Side-chain swaps in a minibinder against a universal stress protein

The target was a universal stress protein from Gammaproteobacteria, or possibly one domain of it: MTDEIHDDFKEQYKHILVAVDQSDDAEAVGRKALGVAKRNRAKLTLLNILESISLNTSYELMPVIPQGTDDEVLAEAKKSMRELSFKLGIPDADTLVISALSTKEGILKAAKELDVDLLIIGSHTRQGLALLLGSTSGSIINDSPCDILTIKV

The starting design was a minibinder of 71 residues: QEEYEFSEEDKEILRYIVKEFLGEEYKILNFISPNNKKGRRIVKLLDDDGGTYYFVFTPKSIELYEEELEQ

The predicted pose of the binder on its target:
């Protein structure tokens, strides 16, 4: 019997989720994620989390367009993510914009629901995952169901 | 900073994973001790642009590679 089955270990990652904000760094983060995805022959999904706008300012005009402002923000985020996919040369890539109360929880929920095996997180210069690493036991690193690569520390 | 817990076999496995799945432009600067009881392995990487990154492995990922090596 031959030992040829060990060749399968090269396919560690099959579905990669990259979380970006709408900062100037998004393209750089996306390009790093795309490079990793191509190396693994993995599917790449682009994710942006919009932290929910609280409706605690309840004197707003809710009956007319209760989520109209939120709908406009969501539409702009979706447009921004499509533009990013074009800039990266992957116009057919799945893009996903999710509204969530917590960016961390939104990312973790998406990673679990999509059954991804690598999460790539973009951070601004002094923010993002580096701050999370230093401050909390409930960080994305501790709670993630899959491997993580942070980009820019 | 926690104490160093990586065996030489763990380090070799992690070097392989970084090279094969991330790319040769990434080099491991530090092996960082697993935090508490989650069993996560963390390596600090440097790319050829001078950027630094953290790569975090779950225990499942490490166990799969250890099993491959034992065969």
């Amino acid at each position: 019997m031959t030992d040829e089955i060990h060749d399968d270990f090269k396919e560690q990652y099959k579905h990669i989720l990259v979380a970006v904000d709408q900062s100037d760094d998004a393209e750089a983060v996306g390009r790093k994620a795309l490079g990793v995805a191509k190396r693994n022959r993995a599917k790449l999904t682009l994710l942006n989390i919009l932290e929910s706008i609280s409706l605690n300012t309840s004197y707003e005009l809710m009956p007319v367009i209760p989520q109209g402002t939120d709908d406009e923000v969501l539409a702009e985020a979706k447009k921004s993510m499509r533009e990013l996919s074009f800039k990266l040369g992957i116009p057919d890539a799945d893009t996903l914009v999710i509204s969530a109360l917590s960016t961390k929880e939104g990312i973790l929920k998406a990673a679990k629901e999509l059954d991804v095996d690598l999460l790539i997180i973009g951070s601004h210069t002094r923010q993002g995952l580096a701050l999370l690493l230093g401050s909390t036991s409930g960080s994305i690193i501790n709670d993630s169901p899959c491997d993580i690569l942070t980009i820019k520390v | 900073q926690e104490e160093y817990e990586f065996s030489e076999e763990d380090k070799e496995i992690l070097r392989y994973i970084v090279k094969e799945f991330l790319g040769e432009e990434y080099k491991i600067l530090n092996f960082i001790s697993p935090n508490n009881k989650k069993g996560r392995r963390i390596v600090k990487l440097l790319d050829d642009d001078g950027g630094t990154y953290y790569f975090v492995f779950t225990p499942k990922s490490i166990e799969l590679y250890e099993e491959e090596l034992e065969q």

The site centred on the target strand from Asp147 to Lys152, which paired with the binder's third strand through backbone hydrogen bonds. The binder's first helix lay against target Tyr13, Val36, Arg39 and Asn40, while a binder loop reached target Asn142 and Ser144. Every structure and outcome here was computed, and none was measured in a laboratory. Each trial applied its swaps, all on the binder, to the best design so far, called the working design.

Trial 1 combined G23E and S61H. Loop residue Gly23 had grazed target Arg39, and Ser61, in the second helix, had hydrogen-bonded to target Asp147. The variant was predicted to lose affinity. Glu23 formed a salt bridge with target Lys32, but binder Asp49 lost its own, and His61 made no bond to Asp147. One salt bridge may simply have replaced another, leaving the lost hydrogen bond uncompensated.

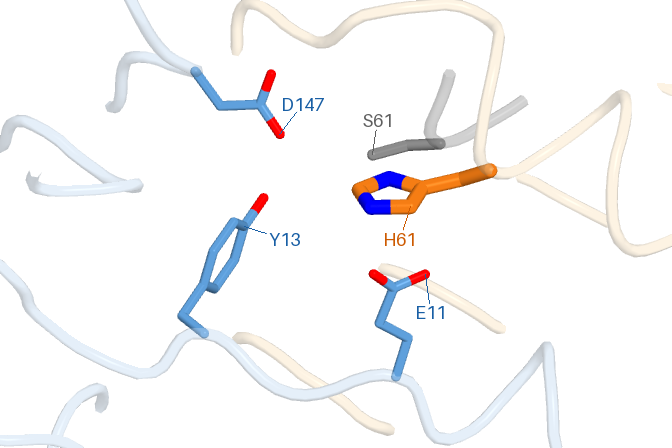
S61H near target Glu11, Tyr13 and Asp147, with the old binder laid onto the new pose (old side chain gray, new orange, target residues blue). In every panel, a dashed line is a polar contact in that particular model; the discussion ignores those that don't recur across predictions.

Trial 2 made E20L, L22I, D49Y and Y53V. In the first helix, Glu20 had bonded through its backbone to target Arg39, and Leu22 had touched target Val36 and Leu149. Loop residue Asp49 had paired with target Lys32, and third-strand Tyr53 had covered target Thr150 and Ile151. Versus the working design, this was predicted to be an equally good binder. Ile22 and Val53 both touched Leu149, while the other contacts faded. New contacts from binder Leu64 and Glu68 to target Glu11 and Lys10 may have compensated.

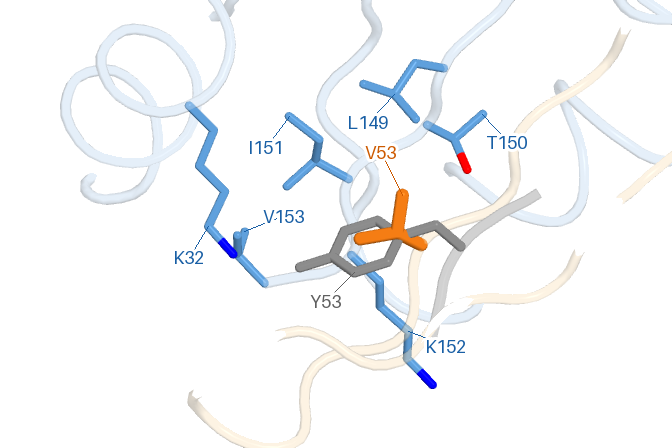
Y53V beside target Lys32 and Leu149 to Val153.

Trial 3 paired R40Q with Y54R. Loop residue Arg40 had bonded to the backbone of target Asn142 and Ser144, while third-strand Tyr54 had paired with target Thr150 and rested on Leu133. The swaps were predicted to leave a far weaker binder. No reliable pose emerged, so contacts could not explain the loss or assign it to either swap.

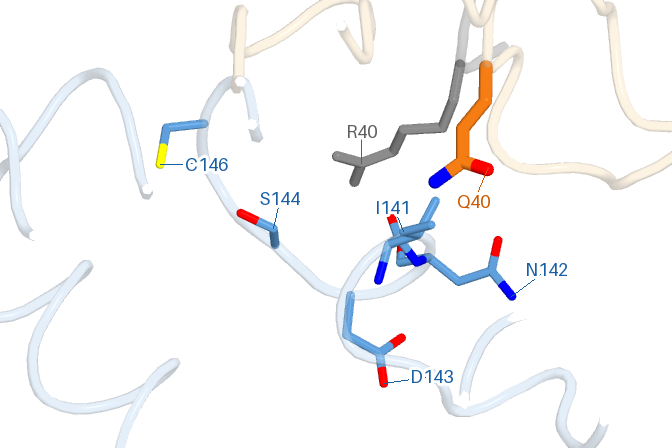
R40Q laid onto the earlier design's pose, near target Ile141 to Ser144 and Cys146.

Trial 4 introduced F21R and N35L. Phe21, in the first helix, had lain against target Gln12 and Tyr13, and loop residue Asn35 had brushed target Asn142. The binder bearing both was modelled to engage the target more tightly, and it became the working design. Arg21 kept the Tyr13 contact and a backbone bond to target Asn40, adding hydrogen bonds to Tyr13 and the target Glu11 backbone and a salt bridge with target Asp147. Leu35 made no lasting contact. Arginine probably suited this patch because its long stem could pack while its charged tip reached an acid.

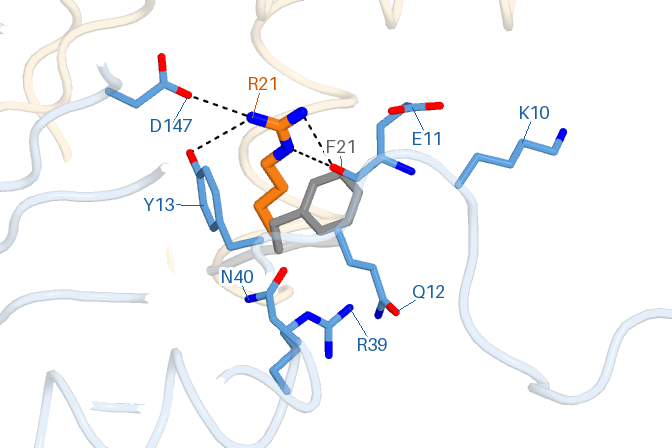
F21R among target Glu11, Tyr13, Asn40 and Asp147.

Trial 5 tested E20T and K38L. Glu20 had its backbone bond to target Arg39, and loop residue Lys38 had bonded to the backbone of target Asn142. In the prediction, the pair appeared neutral. Thr20 and Leu38 only skimmed those partners, suggesting that neither bond was essential.

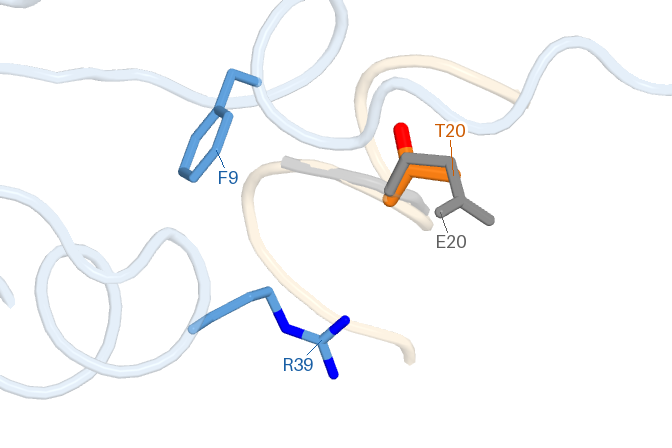
E20T near target Phe9 and Arg39.

Trial 6 combined K19R and L45K. Lys19, in the first helix, had a backbone bond to target Arg39, and Leu45, in the second strand, had scarcely reached target Leu149. Compared with the working design, the variant showed a large loss of predicted affinity. Arg19 kept the bond and Lys45 had no stable partner, so the contacts explained little. A charge at a hydrophobic position may have disturbed the binder's own packing.

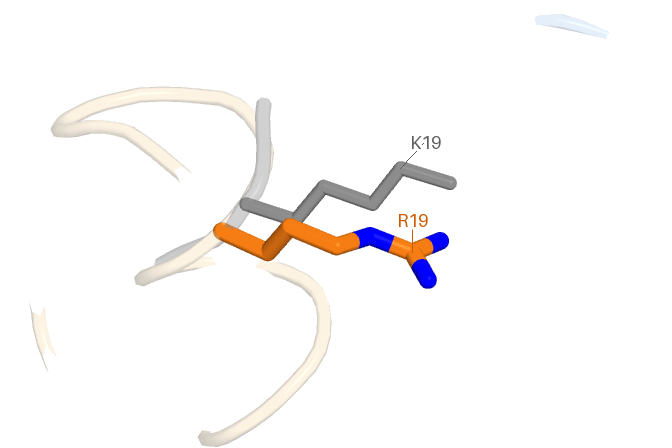
K19R, with no target residue close enough to be drawn.

Trial 7 changed the third strand with Y53I and Y54T. Tyr53 had lain across target Leu149, Thr150 and Ile151, and Tyr54 had paired with Thr150. The variant was expected to keep the working design's affinity. Ile53 still touched Leu149 and Ile151, and Thr54 retained the pairing. Both new residues favour strands, which may explain why the rings were dispensable.

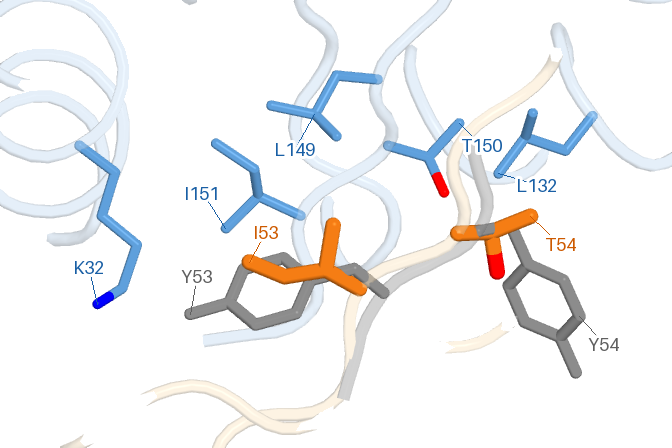
Y53I and Y54T near target Lys32, Leu132 and Leu149 to Ile151.

Trial 8 made R21D and S61A. Both old side chains had engaged target Asp147, Arg21 by a salt bridge and Ser61 by a hydrogen bond. Against the working design, the variant was computed to be the weaker binder. Asp21 paired with target Lys10 instead, and Ala61 found no partner. Losing both links to Asp147, while placing a like charge nearby, was the likely cost.

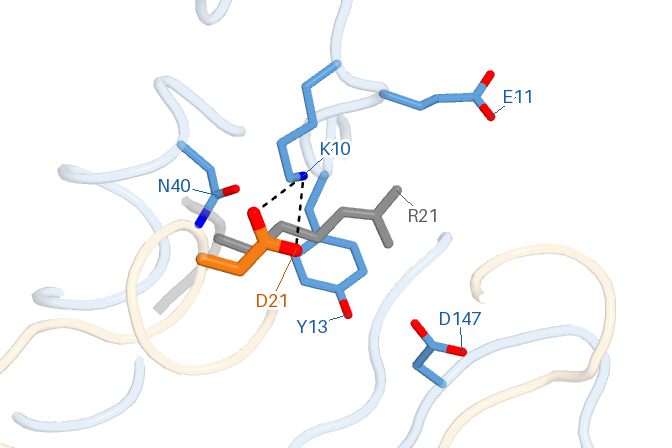
R21D among target Lys10, Tyr13, Asn40 and Asp147.

Trial 9 brought in K37G and V56T. Loop residue Lys37 had no regular contact, while third-strand Val56 had touched target Ile141 and Ile148. The swaps were predicted to give a stronger binder and were carried forward. Thr56 kept the Ile141 contact and the backbone pairing with Ile148, and Gly37 grazed target Asn142. Binder Ile42, Thr52 and Tyr53 gained contacts with target Leu133, Lys152 and Lys32, respectively, though some contact with target Thr150 was lost. A more flexible loop may have let the binder settle differently, but neither swap was tested alone.

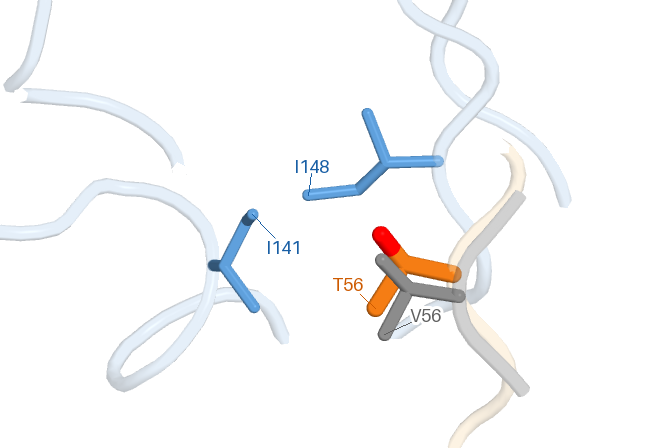
V56T beside target Ile141 and Ile148.

Trial 10 tested R40M and L64A. Arg40 had rested on target Ile141 and bonded to its backbone and that of Ser144, while Leu64, in the second helix, had brushed target Glu11. The modelled variant engaged the target about as tightly as the working design did. Met40 stayed on Ile141 without the hydrogen bonds, and Ala64 settled against Glu11. Packing by a long side chain may have been enough at position 40.

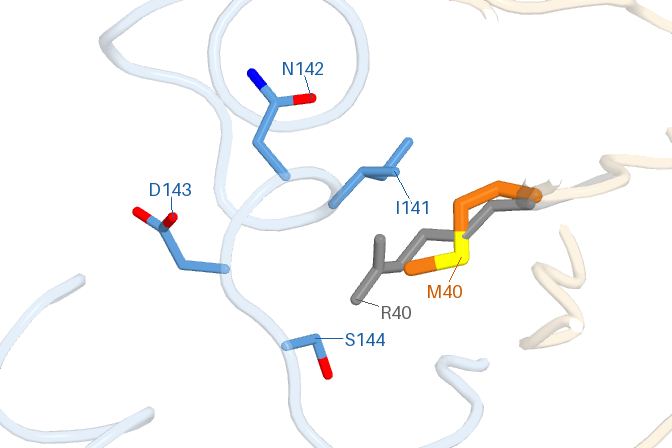
R40M beside target Ile141 to Ser144.

Trial 11 combined R40Q with F55W. Arg40 had the same contacts, and third-strand Phe55 had sat against target Tyr13 and Leu149. In the prediction, the pair appeared to compromise binding. Gln40 held Ile141 but not Ser144, and Trp55 traded its packing for a hydrogen bond to Tyr13. Binder Thr58 also lost its contact with target Cys146 and its side-chain bond to Asp147. The larger ring may have displaced the strand's end, although Gln40, present in trial 3 too, could have contributed.

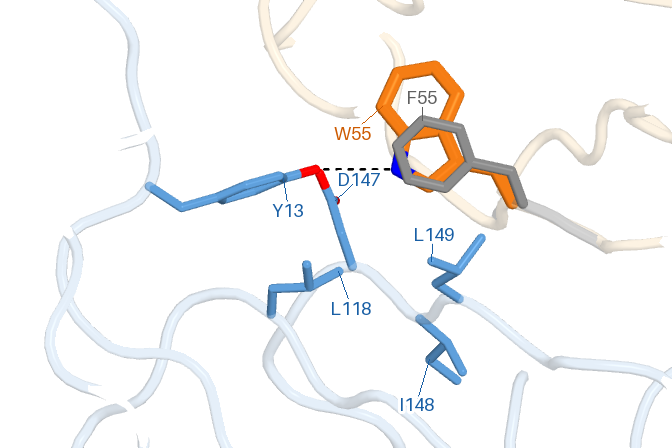
F55W among target Tyr13, Leu118 and Asp147 to Leu149.

Trial 12 made R21Y and E68N. Arg21 had linked target Glu11, Tyr13 and Asp147, while Glu68, in the second helix, had touched target Phe9 and lain near the like charge of Glu11. Relative to the working design, the variant showed a loss of computed affinity. Tyr21 lay against target Gln12 and Tyr13, much as phenylalanine had, and Asn68 made no lasting contact. This again pointed to the value of arginine's polar bonds.

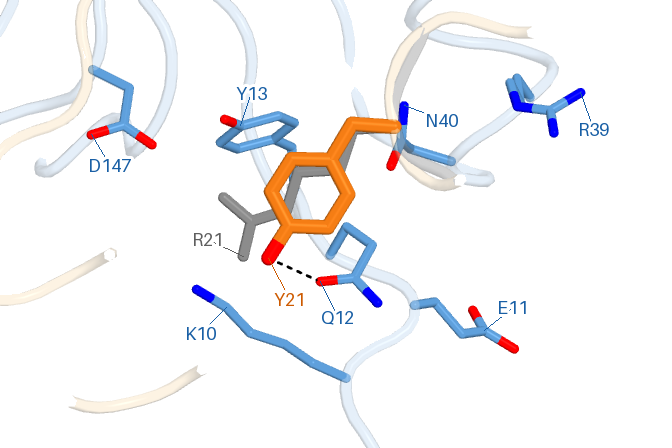
R21Y among target Glu11, Gln12, Tyr13 and Asp147.

Trial 13 introduced E2R, Y16R, T52I and F57L. Neither Glu2, near the amino terminus, nor first-helix Tyr16 had a stable target contact. In the third strand, Thr52 had paired with and leaned on target Lys152, and Phe57 had skimmed target Asp147. The variant was predicted to gain affinity and became the working design. Ile52 preserved the Lys152 contacts and Leu57 packed against Asp147, while binder Arg21 lost its hydrogen bond to target Tyr13. A closer fit along the strand was plausible, but these small changes did not clearly explain the gain.

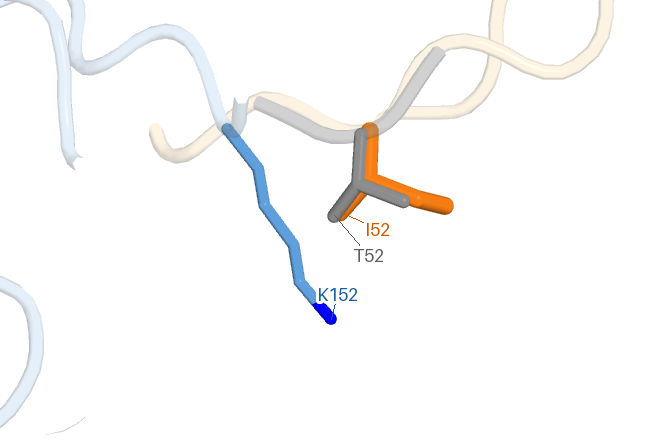
T52I beside target Lys152.

Trial 14 paired Y26Q with T58S. Tyr26, in the first strand, had just reached target Lys32, and loop residue Thr58 had touched target Cys146 and bonded to Asp147 through backbone and side chain. Versus the working design, this was predicted to be the weaker binder. Ser58 kept the bonds but lost Cys146, Gln26 had no partner, and binder Arg21 lost its bond to the target Glu11 backbone. Threonine's methyl group may have mattered, as may the Tyr26 ring.

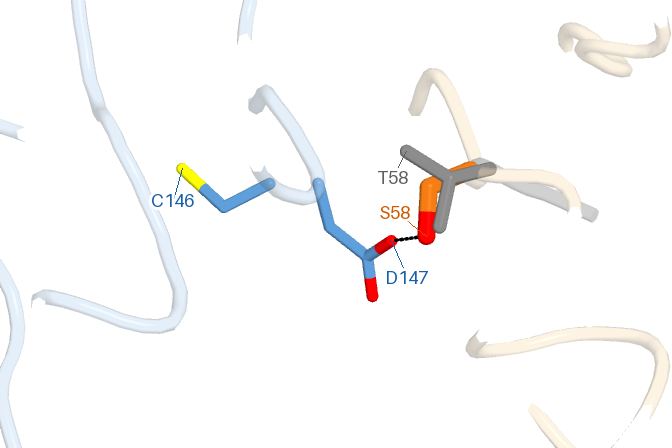
T58S beside target Cys146 and Asp147.

Trial 15 tested E20Q and E24I. Glu20 had touched target Phe9 and bonded to Arg39, while loop residue Glu24 had no regular contact. The swaps were expected to leave an equally good binder. Gln20 kept the Arg39 bond, touched target Lys10 and bonded to the Glu11 backbone, and Ile24 remained free. The added bond may have done little more than replace one with water.

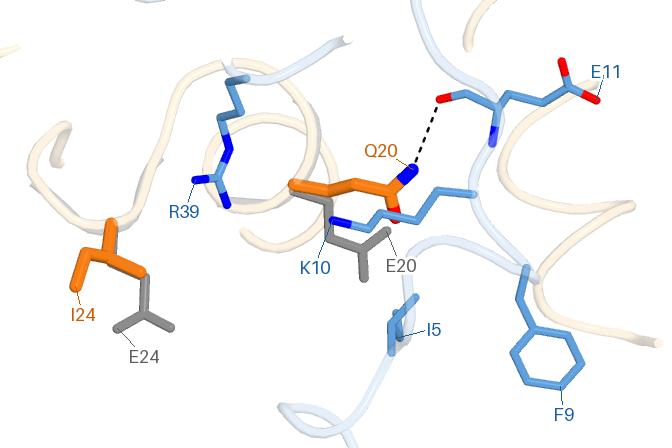
E20Q and E24I, with target Phe9, Lys10, Glu11 and Arg39.

Trial 16 combined E20Q with T58I, where Glu20 had met target Phe9 and Arg39, and Thr58 target Cys146 and Asp147. This variant was modelled to engage the target about as tightly as the working design, which was retained. Gln20 again bonded to the target Glu11 backbone, and binder Thr56 lost target Ile141. Ile58 gave up the side-chain bond to Asp147 but kept the backbone bond and Cys146. Read alongside the serine variant, this suggested that packing mattered more than the hydroxyl at position 58.

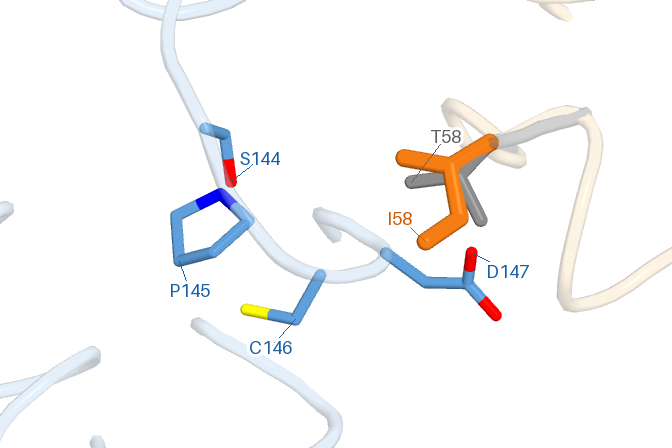
T58I beside target Ser144 to Asp147.

The best design overall came from trial 13 and carried E2R, Y16R, F21R, N35L, K37G, T52I, V56T and F57L. It was predicted to bind far better than the starting design, with a confidently modelled interface.

Its sequence was: QREYEFSEEDKEILRRIVKERLGEEYKILNFISPLNGKGRRIVKLLDDDGGIYYFTLTPKSIELYEEELEQ

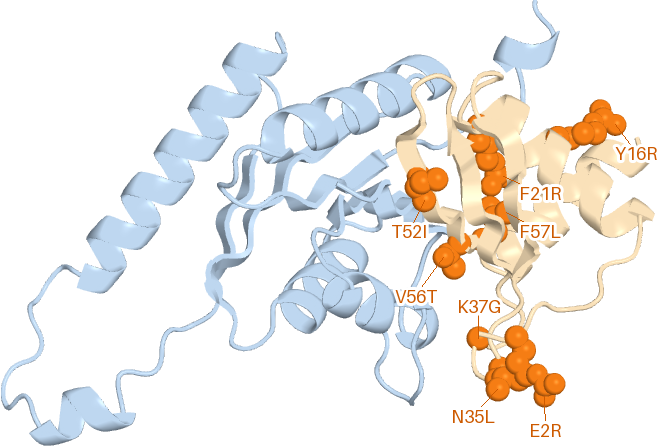
The final complex, with the target pale blue, the binder pale orange and side chains that differ from the start as orange spheres.

Overall, the predictions favoured a binder strand that paired through positions 52, 54 and 56 with target Lys152, Thr150 and Ile148, with nonpolar side chains at 22, 53 and 55 covering target Leu149. Around target Asp147 they favoured arginine at binder position 21, a small hydrogen-bonding residue at 61 and a branched residue at 58 that reached target Cys146. Binder position 20 was tolerant, 53 accepted smaller branched residues, and 40 accepted methionine. They disfavoured acidic or aromatic residues at 21, tryptophan at 55, serine at 58, glutamine at 40 and, most sharply, variants with a positive charge at 45 or 54. Because swaps always came in groups, each of these preferences remained an inference.